A nanobody against a Campylobacter helveticus AAA family ATPase

The starting design is a nanobody that lays its three CDR loops across helices and an adjoining strand of an AAA family ATPase from Campylobacter helveticus. None of these binders has been made or tested, so every structure and binding effect is a prediction.

Target sequence: MIFIIGGESHTGKSLLAQNLLRKTSFPYLSLDLIKMGFVKLKNPPFKVDEDEKIANFFAPFLNNFIQSALENQQNYIIEGVYLRPKKLQKWLKNDECKILFFYFFLRRILNKIMR

Starting nanobody: QVQLVESGGGLVQAGGSLRLSCAASGNIFDFKFYGWYRQTPGSQRELVATILYIFNDKAGNTNYVDSVKGRFTISGDNAKNTVYLQMSSLKPEDTAVYYCNLDQPGFNTEEVYEYWGQGTQVTVSS

A model of the two together, with the target as the first chain:
């Protein structure tokens, strides 16, 4: 089972991620921390503010990570802004994959409450 | 498939109380956004209150529209997939058909699944 938590990282997203971590004990993967790992290399593939380059760099990395995790029946919580359904369409059609995109669910909730 | 069944509606005098229940059954996932809505003839359904459960949370996260704050309380038994609307200090303008709603995320999809009950009539007389 892979929980994917996207959108802006302020109060709601981080609280949900911490709540899921406490309840599931799934390994937590912060894309912001991984991004900073690459930025601090001697020859970084991108700068901290190059959001489009970062997203394009992460797309194949995340797809390969997700593939390996699912093949090994591993569970993860993946949190960050670089996760897009368009970039993960391969996994959306795989009936053996159990990926939840909380971004759209959270957006449904906000749209109802803020109205 | 998910089914929602409301109960507890009826006729009550102004100032009285009613408790509505909504029992959810079927393939229910652990992320549940319940809502109570109401509708009068010739109008759109309006939101009354919501409760959000994440996993097996016992205490849901509640929200209310201003017109019912302090008078209505949404609650639930998450283990039983059941939500309640306690309505107090009822007014004639609370007369409506009350609907239970459930929104859930799907697996491997961007879709959010939306389910509705058939509704229960609440009539508040002067």
């Amino acid at each position: 089972m892979i929980f994917i938590i996207g959108g802006e990282s302020h109060t709601g997203k981080s609280l949900l991620a911490q709540n899921l971590l406490r309840k599931t004990s799934f390994p937590y993967l912060s894309l912001d921390l991984i991004k900073m790992g690459f930025v601090k290399l001697k020859n970084p593939p991108f700068k901290v503010d190059e959001d489009e380059k970062i997203a394009n760099f992460f797309a194949p990395f995340l797809n390969n990570f997700i593939q390996s995790a699912l093949e090994n029946q591993q569970n993860y919580i993946i949190e960050g802004v670089y996760l897009r359904p368009k970039k993960l369409q391969k996994w959306l059609k795989n009936d053996e994959c159990k990926i939840l995109f909380f971004y759209f669910f959270l957006r449904r909730i906000l749209n109802k409450i803020m109205r | 498939q998910v089914q929602l069944v409301e109960s507890g509606g009826g006729l009550v005098q102004a100032g009285g109380s009613l408790r509505l229940s909504c029992a959810a059954s079927g393939n229910i996932f652990d992320f549940k956004f319940y809502g109570w809505y109401r509708q009068t003839p010739g109008s759109q359904r309006e939101l009354v209150a919501t409760i959000l459960y994440i996993f097996n949370d016992k205490a849901g996260n509640t929200n209310y529209v201003d017109s019912v704050k302090g008078r209505f309380t949404i609650s639930g038994d998450n283990a039983k997939n059941t939500v309640y609307l306690q309505m107090s200090s009822l007014k004639p303008e609370d007369t409506a058909v009350y609907y239970c709603n459930l929104d859930q995320p799907g697996f491997n999809t961007e879709e959010v699944y939306e389910y509705w009950g058939q509704g229960t009539q609440v009539t508040v007389s002067s």

Binder Phe31, Phe33, Leu52, Pro105 and Val112 gather around target Phe105. Nearby, binder Asp103 forms salt bridges with target Arg108 and Lys112. CDR2 covers target Leu16, Leu20 and Lys23, while CDR3 reaches the target strand running from Cys97 to Phe101. Each round starts from the best design so far, which I call the parent sequence.

Round 1 makes Phe107→Pro + Asn108→Tyr in CDR3, and predicted affinity goes down sharply. In the parent, binder Phe107 rests on target Lys98 and Leu100, while binder Asn108 hydrogen-bonds to the backbone of target Cys97 and Ile99. The variant has no reliable pose, so I can only infer that proline restricts the loop or that tyrosine cannot replace the small amide.

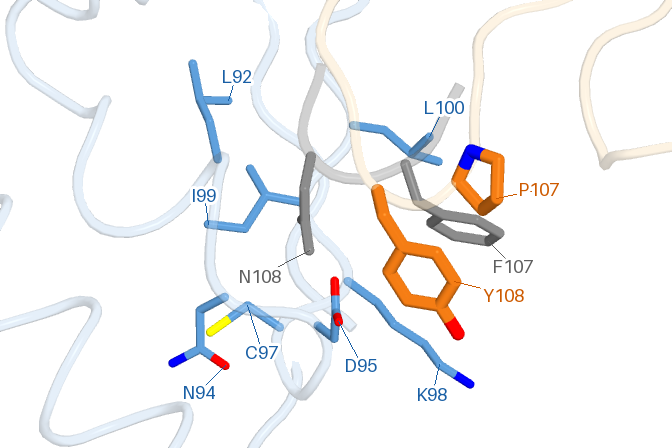
Phe107→Pro + Asn108→Tyr laid onto the parent's pose near target Cys97 to Leu100, with old side chains gray, new ones orange and target residues blue. The close-ups each come from a single predicted structure, whose polar contacts are dashed; some don't hold up in repeat predictions, and the text doesn't count them.

In round 2, after Phe33→Val + Val112→Trp, the binder is expected to show a large loss in affinity. Its Phe33 in CDR1 had covered target Phe105, Ile109, Lys112 and Ile113, and its Val112 in CDR3 had fitted against target Phe104, Phe105 and Arg108. The new placement is uncertain. Valine may leave a gap at the first site, or tryptophan may crowd the second.

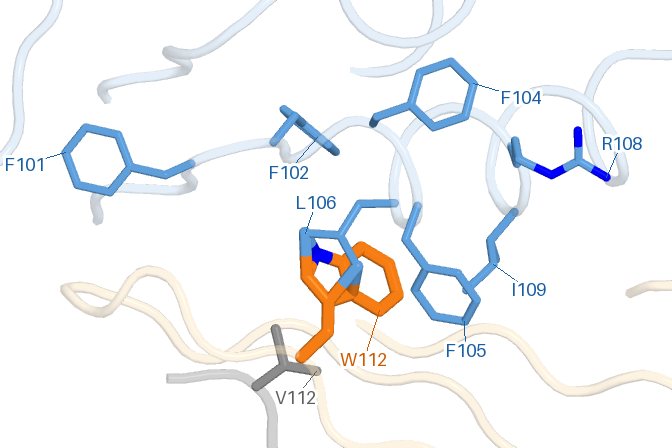
Val112→Trp beside target Phe104, Phe105 and Arg108.

When it comes to round 3, Leu52→Pro + Asn108→Leu, modelled binding gets far worse. Binder Leu52 in CDR2 normally lies against target Phe105 and Ile109, and proline could distort its backbone. Leucine is close to asparagine in size but has no side-chain hydrogen bonds to offer the target strand. Either could explain why no convincing complex emerges.

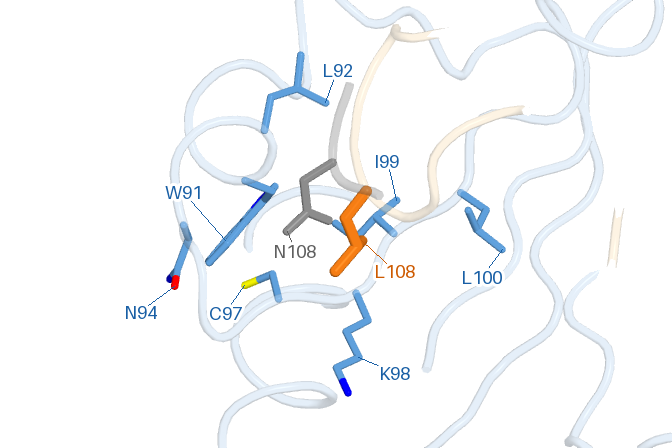
Asn108→Leu overlaid on the parent's pose, near target Leu92, Cys97 and Ile99.

Adding Asp57→Asn + Pro105→Gly in round 4 should make binding weaker. The first change removes the CDR2 charge that pairs with target Lys23. The second takes away the CDR3 ring resting on target Phe105 and probably loosens the loop. The variant cannot be placed with confidence, and I cannot separate the two effects.

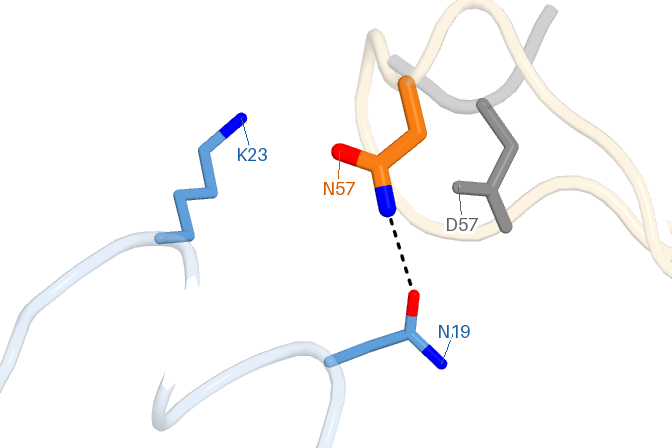
Asp57→Asn with target Asn19 and Lys23.

Round 5 brings Asp57→Tyr + Gln104→Trp, and computed affinity worsens. Again the acid facing target Lys23 is gone. Binder Gln104 in CDR3 only grazes target Phe105, so there is little contact to lose there, though tryptophan may be hard to accommodate. The pose is too doubtful to say more.

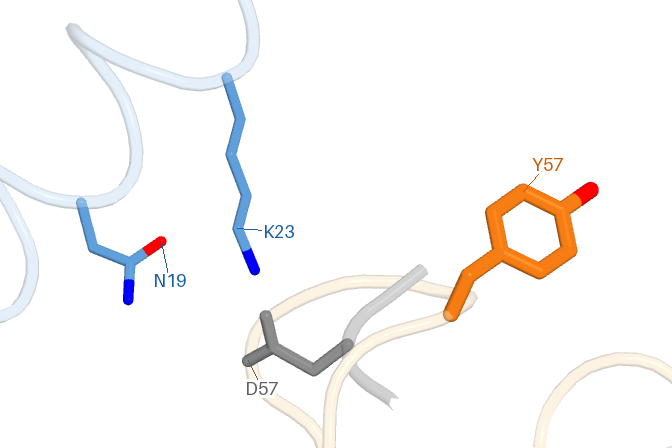
Asp57→Tyr superimposed on the parent's pose, beside target Asn19 and Lys23.

For round 6, Asp103→Trp + Val112→Gly in CDR3, the predicted effect is strongly unfavorable. Tryptophan cannot reproduce the aspartate's salt bridges to target Arg108 and Lys112, and glycine has no side chain to set against target Phe104 and Phe105. Losing charge pairing and packing on the same helix plausibly accounts for the lack of a settled pose.

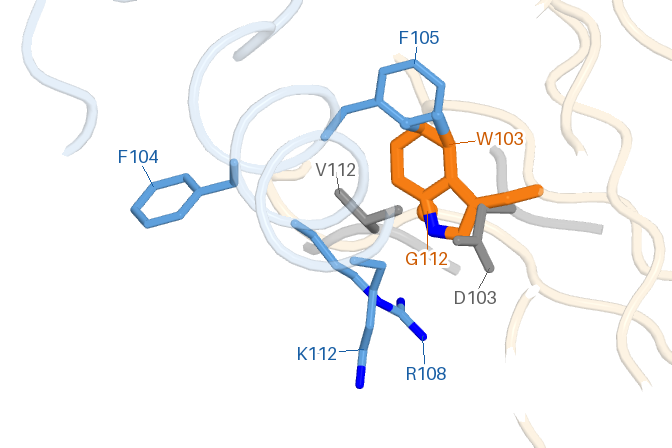
Asp103→Trp + Val112→Gly facing target Phe104, Phe105, Arg108 and Lys112.

Round 7 makes Pro105→Tyr + Asn108→Trp, and predicted affinity falls steeply. Large aromatics replace compact CDR3 residues, one touching target Phe105 and the other bonded to the target strand. No dependable pose results, and I suspect the loop cannot hold that bulk so close to the target.

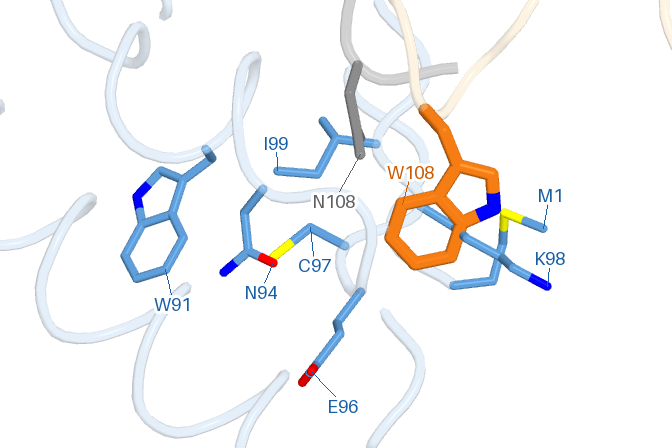
Asn108→Trp laid onto the parent's pose, near target Trp91, Cys97 and Ile99.

In round 8, after Phe29→Ser + Ile54→Leu, the binder is expected to gain affinity. Its position 29 in CDR1 has no lasting target contact before or after, and position 54 in CDR2 touches target Leu16 either way. Binder Asp57 now leans on target Lys23, but binder Tyr37 loses its hydrogen bond to target Lys112, and binder Phe55 leaves target Leu20. These contacts do not clearly explain the gain. Both changes enter the parent sequence.

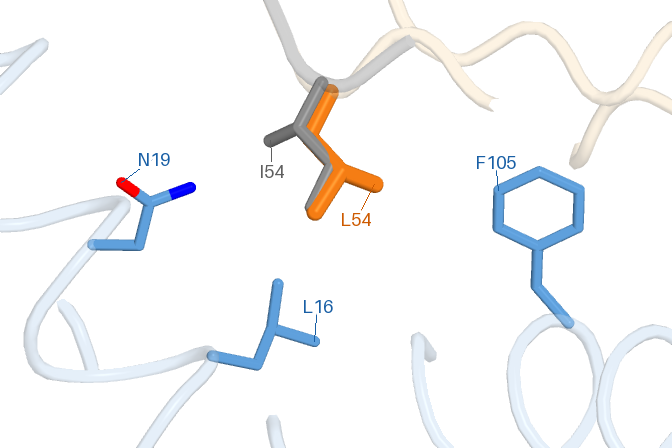
Ile54→Leu among target Leu16, Asn19 and Phe105.

With Asp57→Glu + Asp103→Tyr + Phe107→Leu in round 9, modelled binding gets much worse. Glutamate keeps the charge that faced target Lys23, and leucine keeps some of the hydrophobic surface that met target Met1, Lys98 and Leu100. Tyrosine gives up the charge paired with target Arg108 and Lys112, making it my main suspect, though the changes come together and the pose is unresolved.

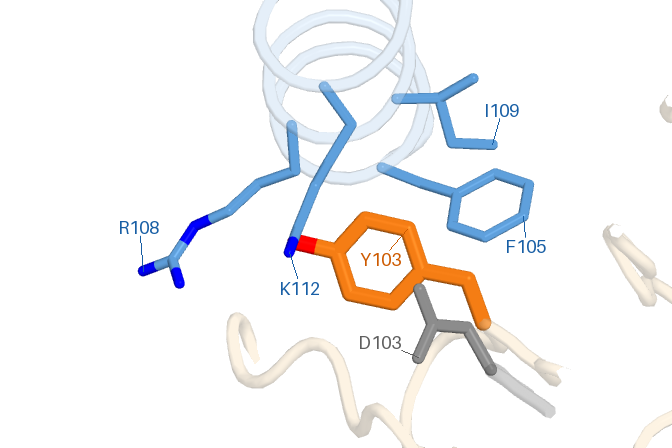
Asp103→Tyr beside target Arg108 and Lys112.

Adding Phe31→Ile + Asn108→Tyr in round 10 should make binding far weaker. Binder Phe31 in CDR1 occupies a hydrophobic patch of target Phe3, Leu20, Leu100, Phe102 and Phe105. Binder Asn108 in this parent bonds to the backbone of target Asn94, Cys97 and Ile99. The variant finds no clear seat, which could reflect the lost ring, the lost amide or both.

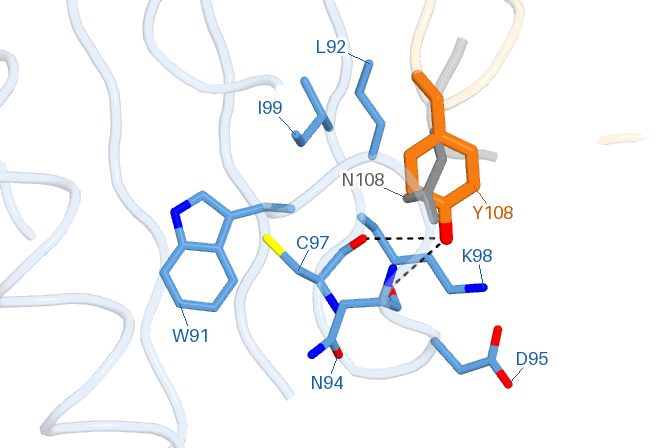
Asn108→Tyr near target Leu92, Asn94, Cys97 and Ile99.

Round 11 brings Phe31→Gly + Asn108→Ile, and computed affinity worsens greatly. Glycine would leave that same hydrophobic patch uncovered, while isoleucine would present hydrocarbon to backbone groups that need polar partners. Again there is no trustworthy pose to check this against.

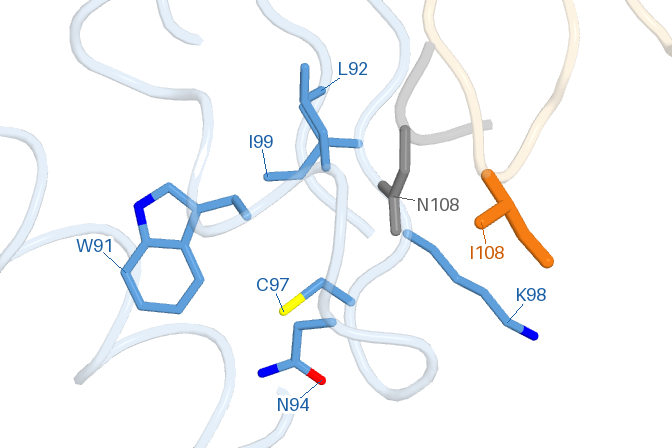
Asn108→Ile overlaid on the parent's pose, beside target Asn94, Cys97 and Ile99.

For round 12, Phe31→Ile + Phe33→Ile + Glu110→Thr, the predicted effect is favorable. Binder Ile31 keeps target Leu100 and Phe105, trading the rest of its patch for Leu16. Binder Ile33 holds target Phe105, Ile109 and Lys112 but lets go of Ile113. In CDR3, Thr110 adds target Phe101 to the existing contacts with Pro85 and Phe104.

Elsewhere, binder Asp30 gains a salt bridge to target Lys23, binder Tyr37 recovers its bond to target Lys112, and binder Leu54 makes a backbone hydrogen bond with target Asn19, while some peripheral packing is lost. Perhaps the smaller side chains let the loops settle closer. All three changes are carried forward. Since Ile31 is tolerated here, suspicion for round 10 shifts toward Asn108→Tyr.

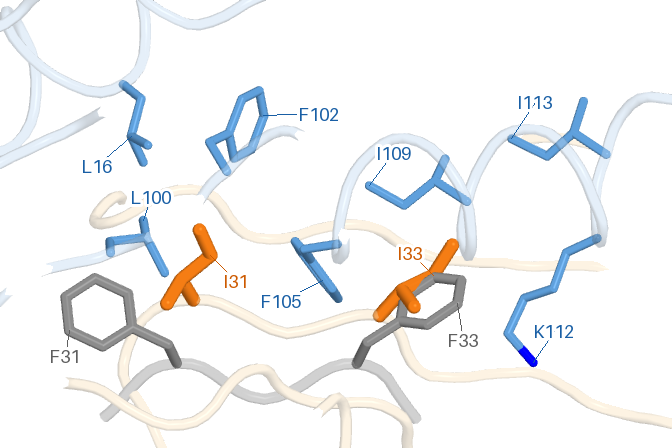
Phe31→Ile + Phe33→Ile against target Leu16, Leu100, Phe105, Ile109 and Lys112.

Round 13 makes Ile33→Val + Asn108→Ile, and predicted affinity drops a long way. Valine shortens the side chain lying on target Phe105, Ile109 and Lys112, and isoleucine removes the amide from a residue bonded to the backbone of target Leu92, Cys97 and Ile99. The latter looks more disruptive, but the pose is uncertain, and binder Val33 also figured in the loss in round 2.

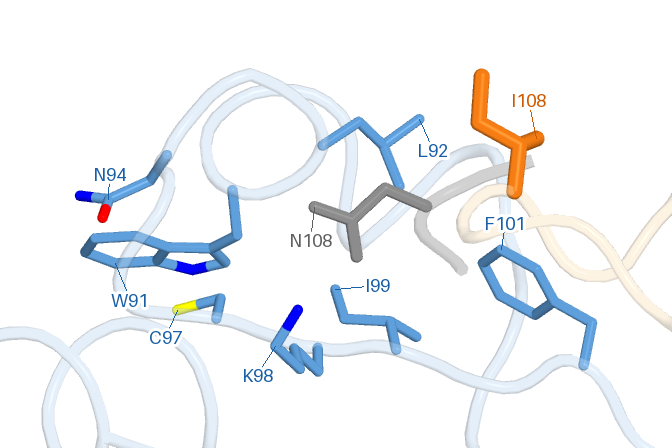
Asn108→Ile superimposed on the parent's pose, near target Leu92, Cys97, Ile99 and Phe101.

In round 14, after Ile31→Tyr + Leu52→Tyr, the binder is expected to lose affinity. Its Tyr31 reaches target Phe3, Leu100 and Phe102, and its Tyr52 meets target Leu16 and Ile109, but neither retains the contact with target Phe105. Binder Leu54 loses its hold on target Leu16 and Asn19, and binder Tyr37 its bond to target Lys112. The rings seem to find room at their neighbors' expense.

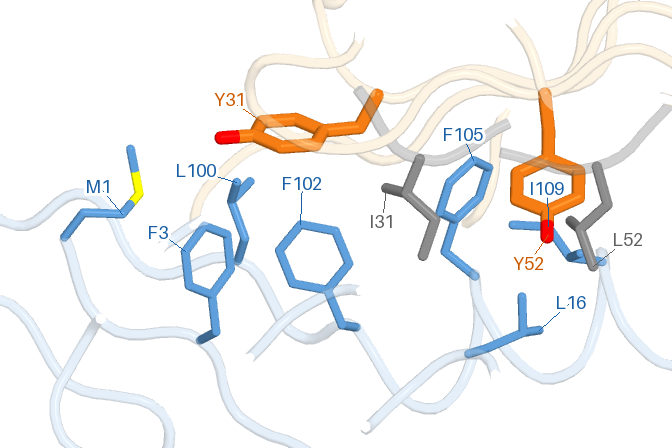
Ile31→Tyr + Leu52→Tyr among target Phe3, Leu16, Leu100, Phe102, Phe105 and Ile109.

With Ile33→Leu + Asn56→Asp + Asn101→His in round 15, modelled binding gets far worse. Binder Leu33 no longer touches target Lys112, although His101 in CDR3 preserves the hydrogen bond to it. Binder position 56, which had only brushed target Asn19, gains a salt bridge to target Lys23, and binder Glu114 gains one to target Lys112. Binder Leu54 exchanges its bond to target Asn19 for simple packing and leaves target Phe102, while binder Phe55 leaves that asparagine. The contacts hardly explain so large a loss, but they show that new salt bridges guarantee nothing.

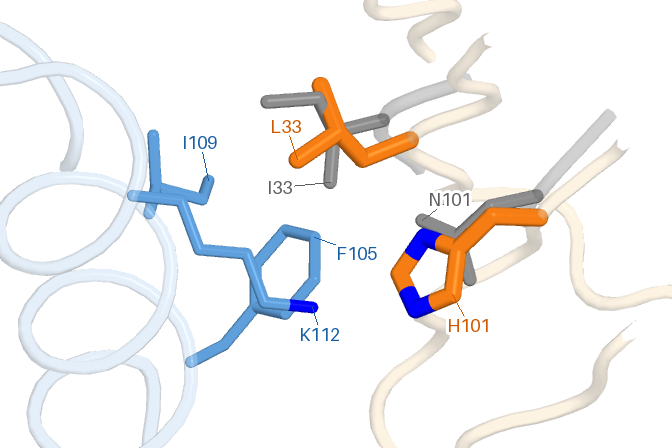
Ile33→Leu + Asn101→His beside target Phe105, Ile109 and Lys112.

Adding Phe107→Tyr + Asn108→Tyr + Thr110→Glu in round 16 should make binding much weaker. In the parent this stretch of CDR3 follows target Lys98 to Phe101, whereas the variant has no well-defined position. Binder Glu110 was compatible with the starting pose, so I lean toward the missing amide as the cause, without excluding the added hydroxyl at binder position 107.

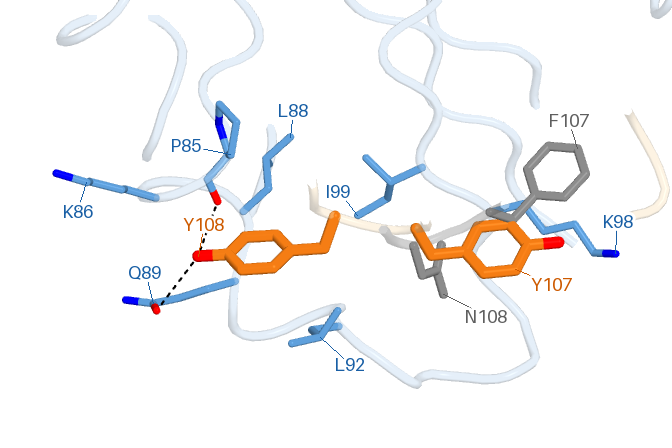
Phe107→Tyr + Asn108→Tyr near target Leu92, Lys98 and Ile99.

Round 17 brings Asp30→Glu + Asn56→Thr, and computed affinity improves. Glu30 in CDR1 keeps the salt bridge to target Lys23, and Thr56 in CDR2 only skims target Asn19 and Lys23. Farther away, binder Val112 gains a backbone hydrogen bond with target Arg108. The longer acid may reach the lysine more comfortably, but neither change is tried alone. Both join the parent sequence.

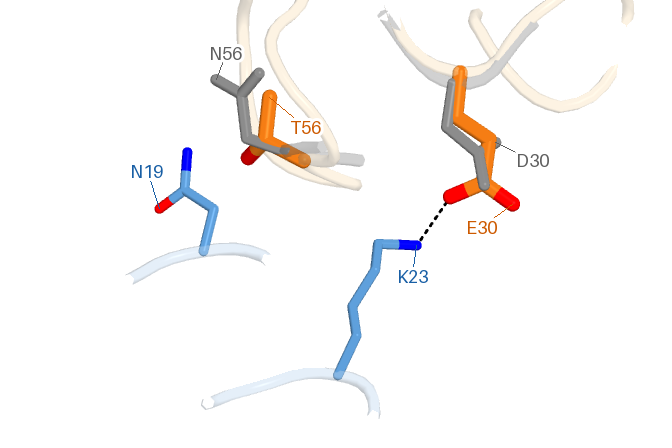
Asp30→Glu + Asn56→Thr with target Asn19 and Lys23.

For round 18, Phe107→Gly + Thr110→Lys, the predicted effect is heavily unfavorable. Glycine removes the ring lying across target Lys98, Ile99 and Leu100, and lysine puts a long, charged side chain where threonine met target Phe101 and Phe104. Either could unseat CDR3, and no credible pose is found.

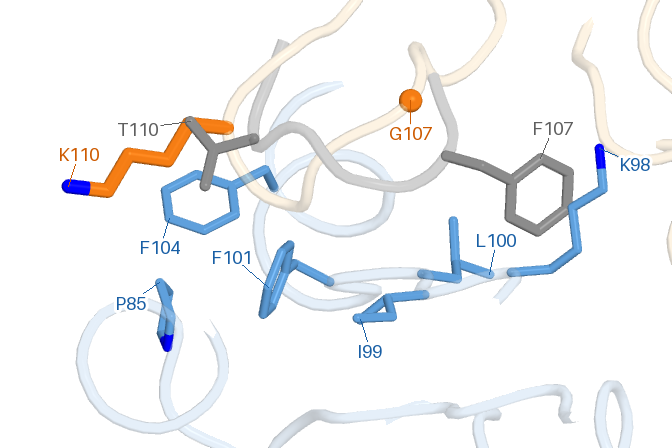
Phe107→Gly + Thr110→Lys laid onto the parent's pose, beside target Lys98 to Phe101 and Phe104.

The best design is therefore the one from round 17, carrying Phe29→Ser + Asp30→Glu + Phe31→Ile + Phe33→Ile + Ile54→Leu + Asn56→Thr + Glu110→Thr. It is predicted to bind far better than the start, with a confidently modelled interface.

Final nanobody: QVQLVESGGGLVQAGGSLRLSCAASGNISEIKIYGWYRQTPGSQRELVATILYLFTDKAGNTNYVDSVKGRFTISGDNAKNTVYLQMSSLKPEDTAVYYCNLDQPGFNTTEVYEYWGQGTQVTVSS

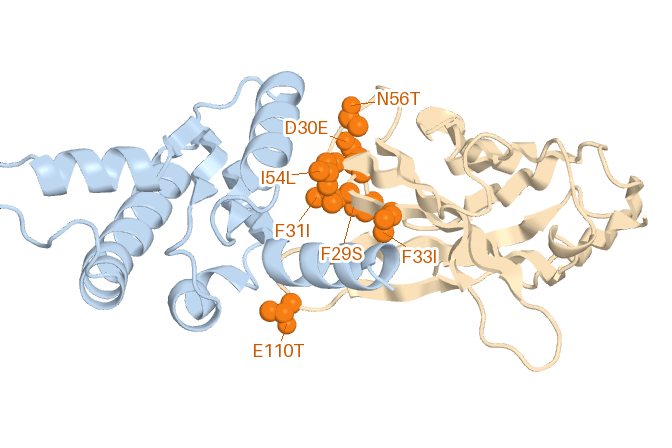
The whole final complex, with the target pale blue, the binder pale orange and side chains that differ from the start as orange spheres.

Around target Leu16, Leu100, Phe104, Phe105 and Ile109, the predictions favor moderately sized aliphatic side chains: binder Ile31, Ile33, Leu52, Leu54, Pro105 and Val112. Shape seems to matter as well, since valine and leucine at binder position 33 appear only in much poorer variants. Along the target strand they favor binder Phe107 for packing, a compact Thr110, and Asn108, whose amide can bond to the target backbone. Every variant replacing that asparagine is predicted to bind far worse, though each also carries another change.

For the target's basic residues, the predictions favor acids: binder Glu30 at target Lys23, binder Asp103 between target Arg108 and Lys112, and binder Glu114 at that same arginine. Binder Tyr37 and Asn101 supply hydrogen bonds to target Lys112. Because the changes always come in groups, advice on any single position remains an inference. With that limit, the predictions argue against neutralizing binder Asp57 or Asp103, replacing binder Asn108 with a hydrophobic residue, introducing glycine or proline at packing positions, and putting large aromatics where compact side chains already fit.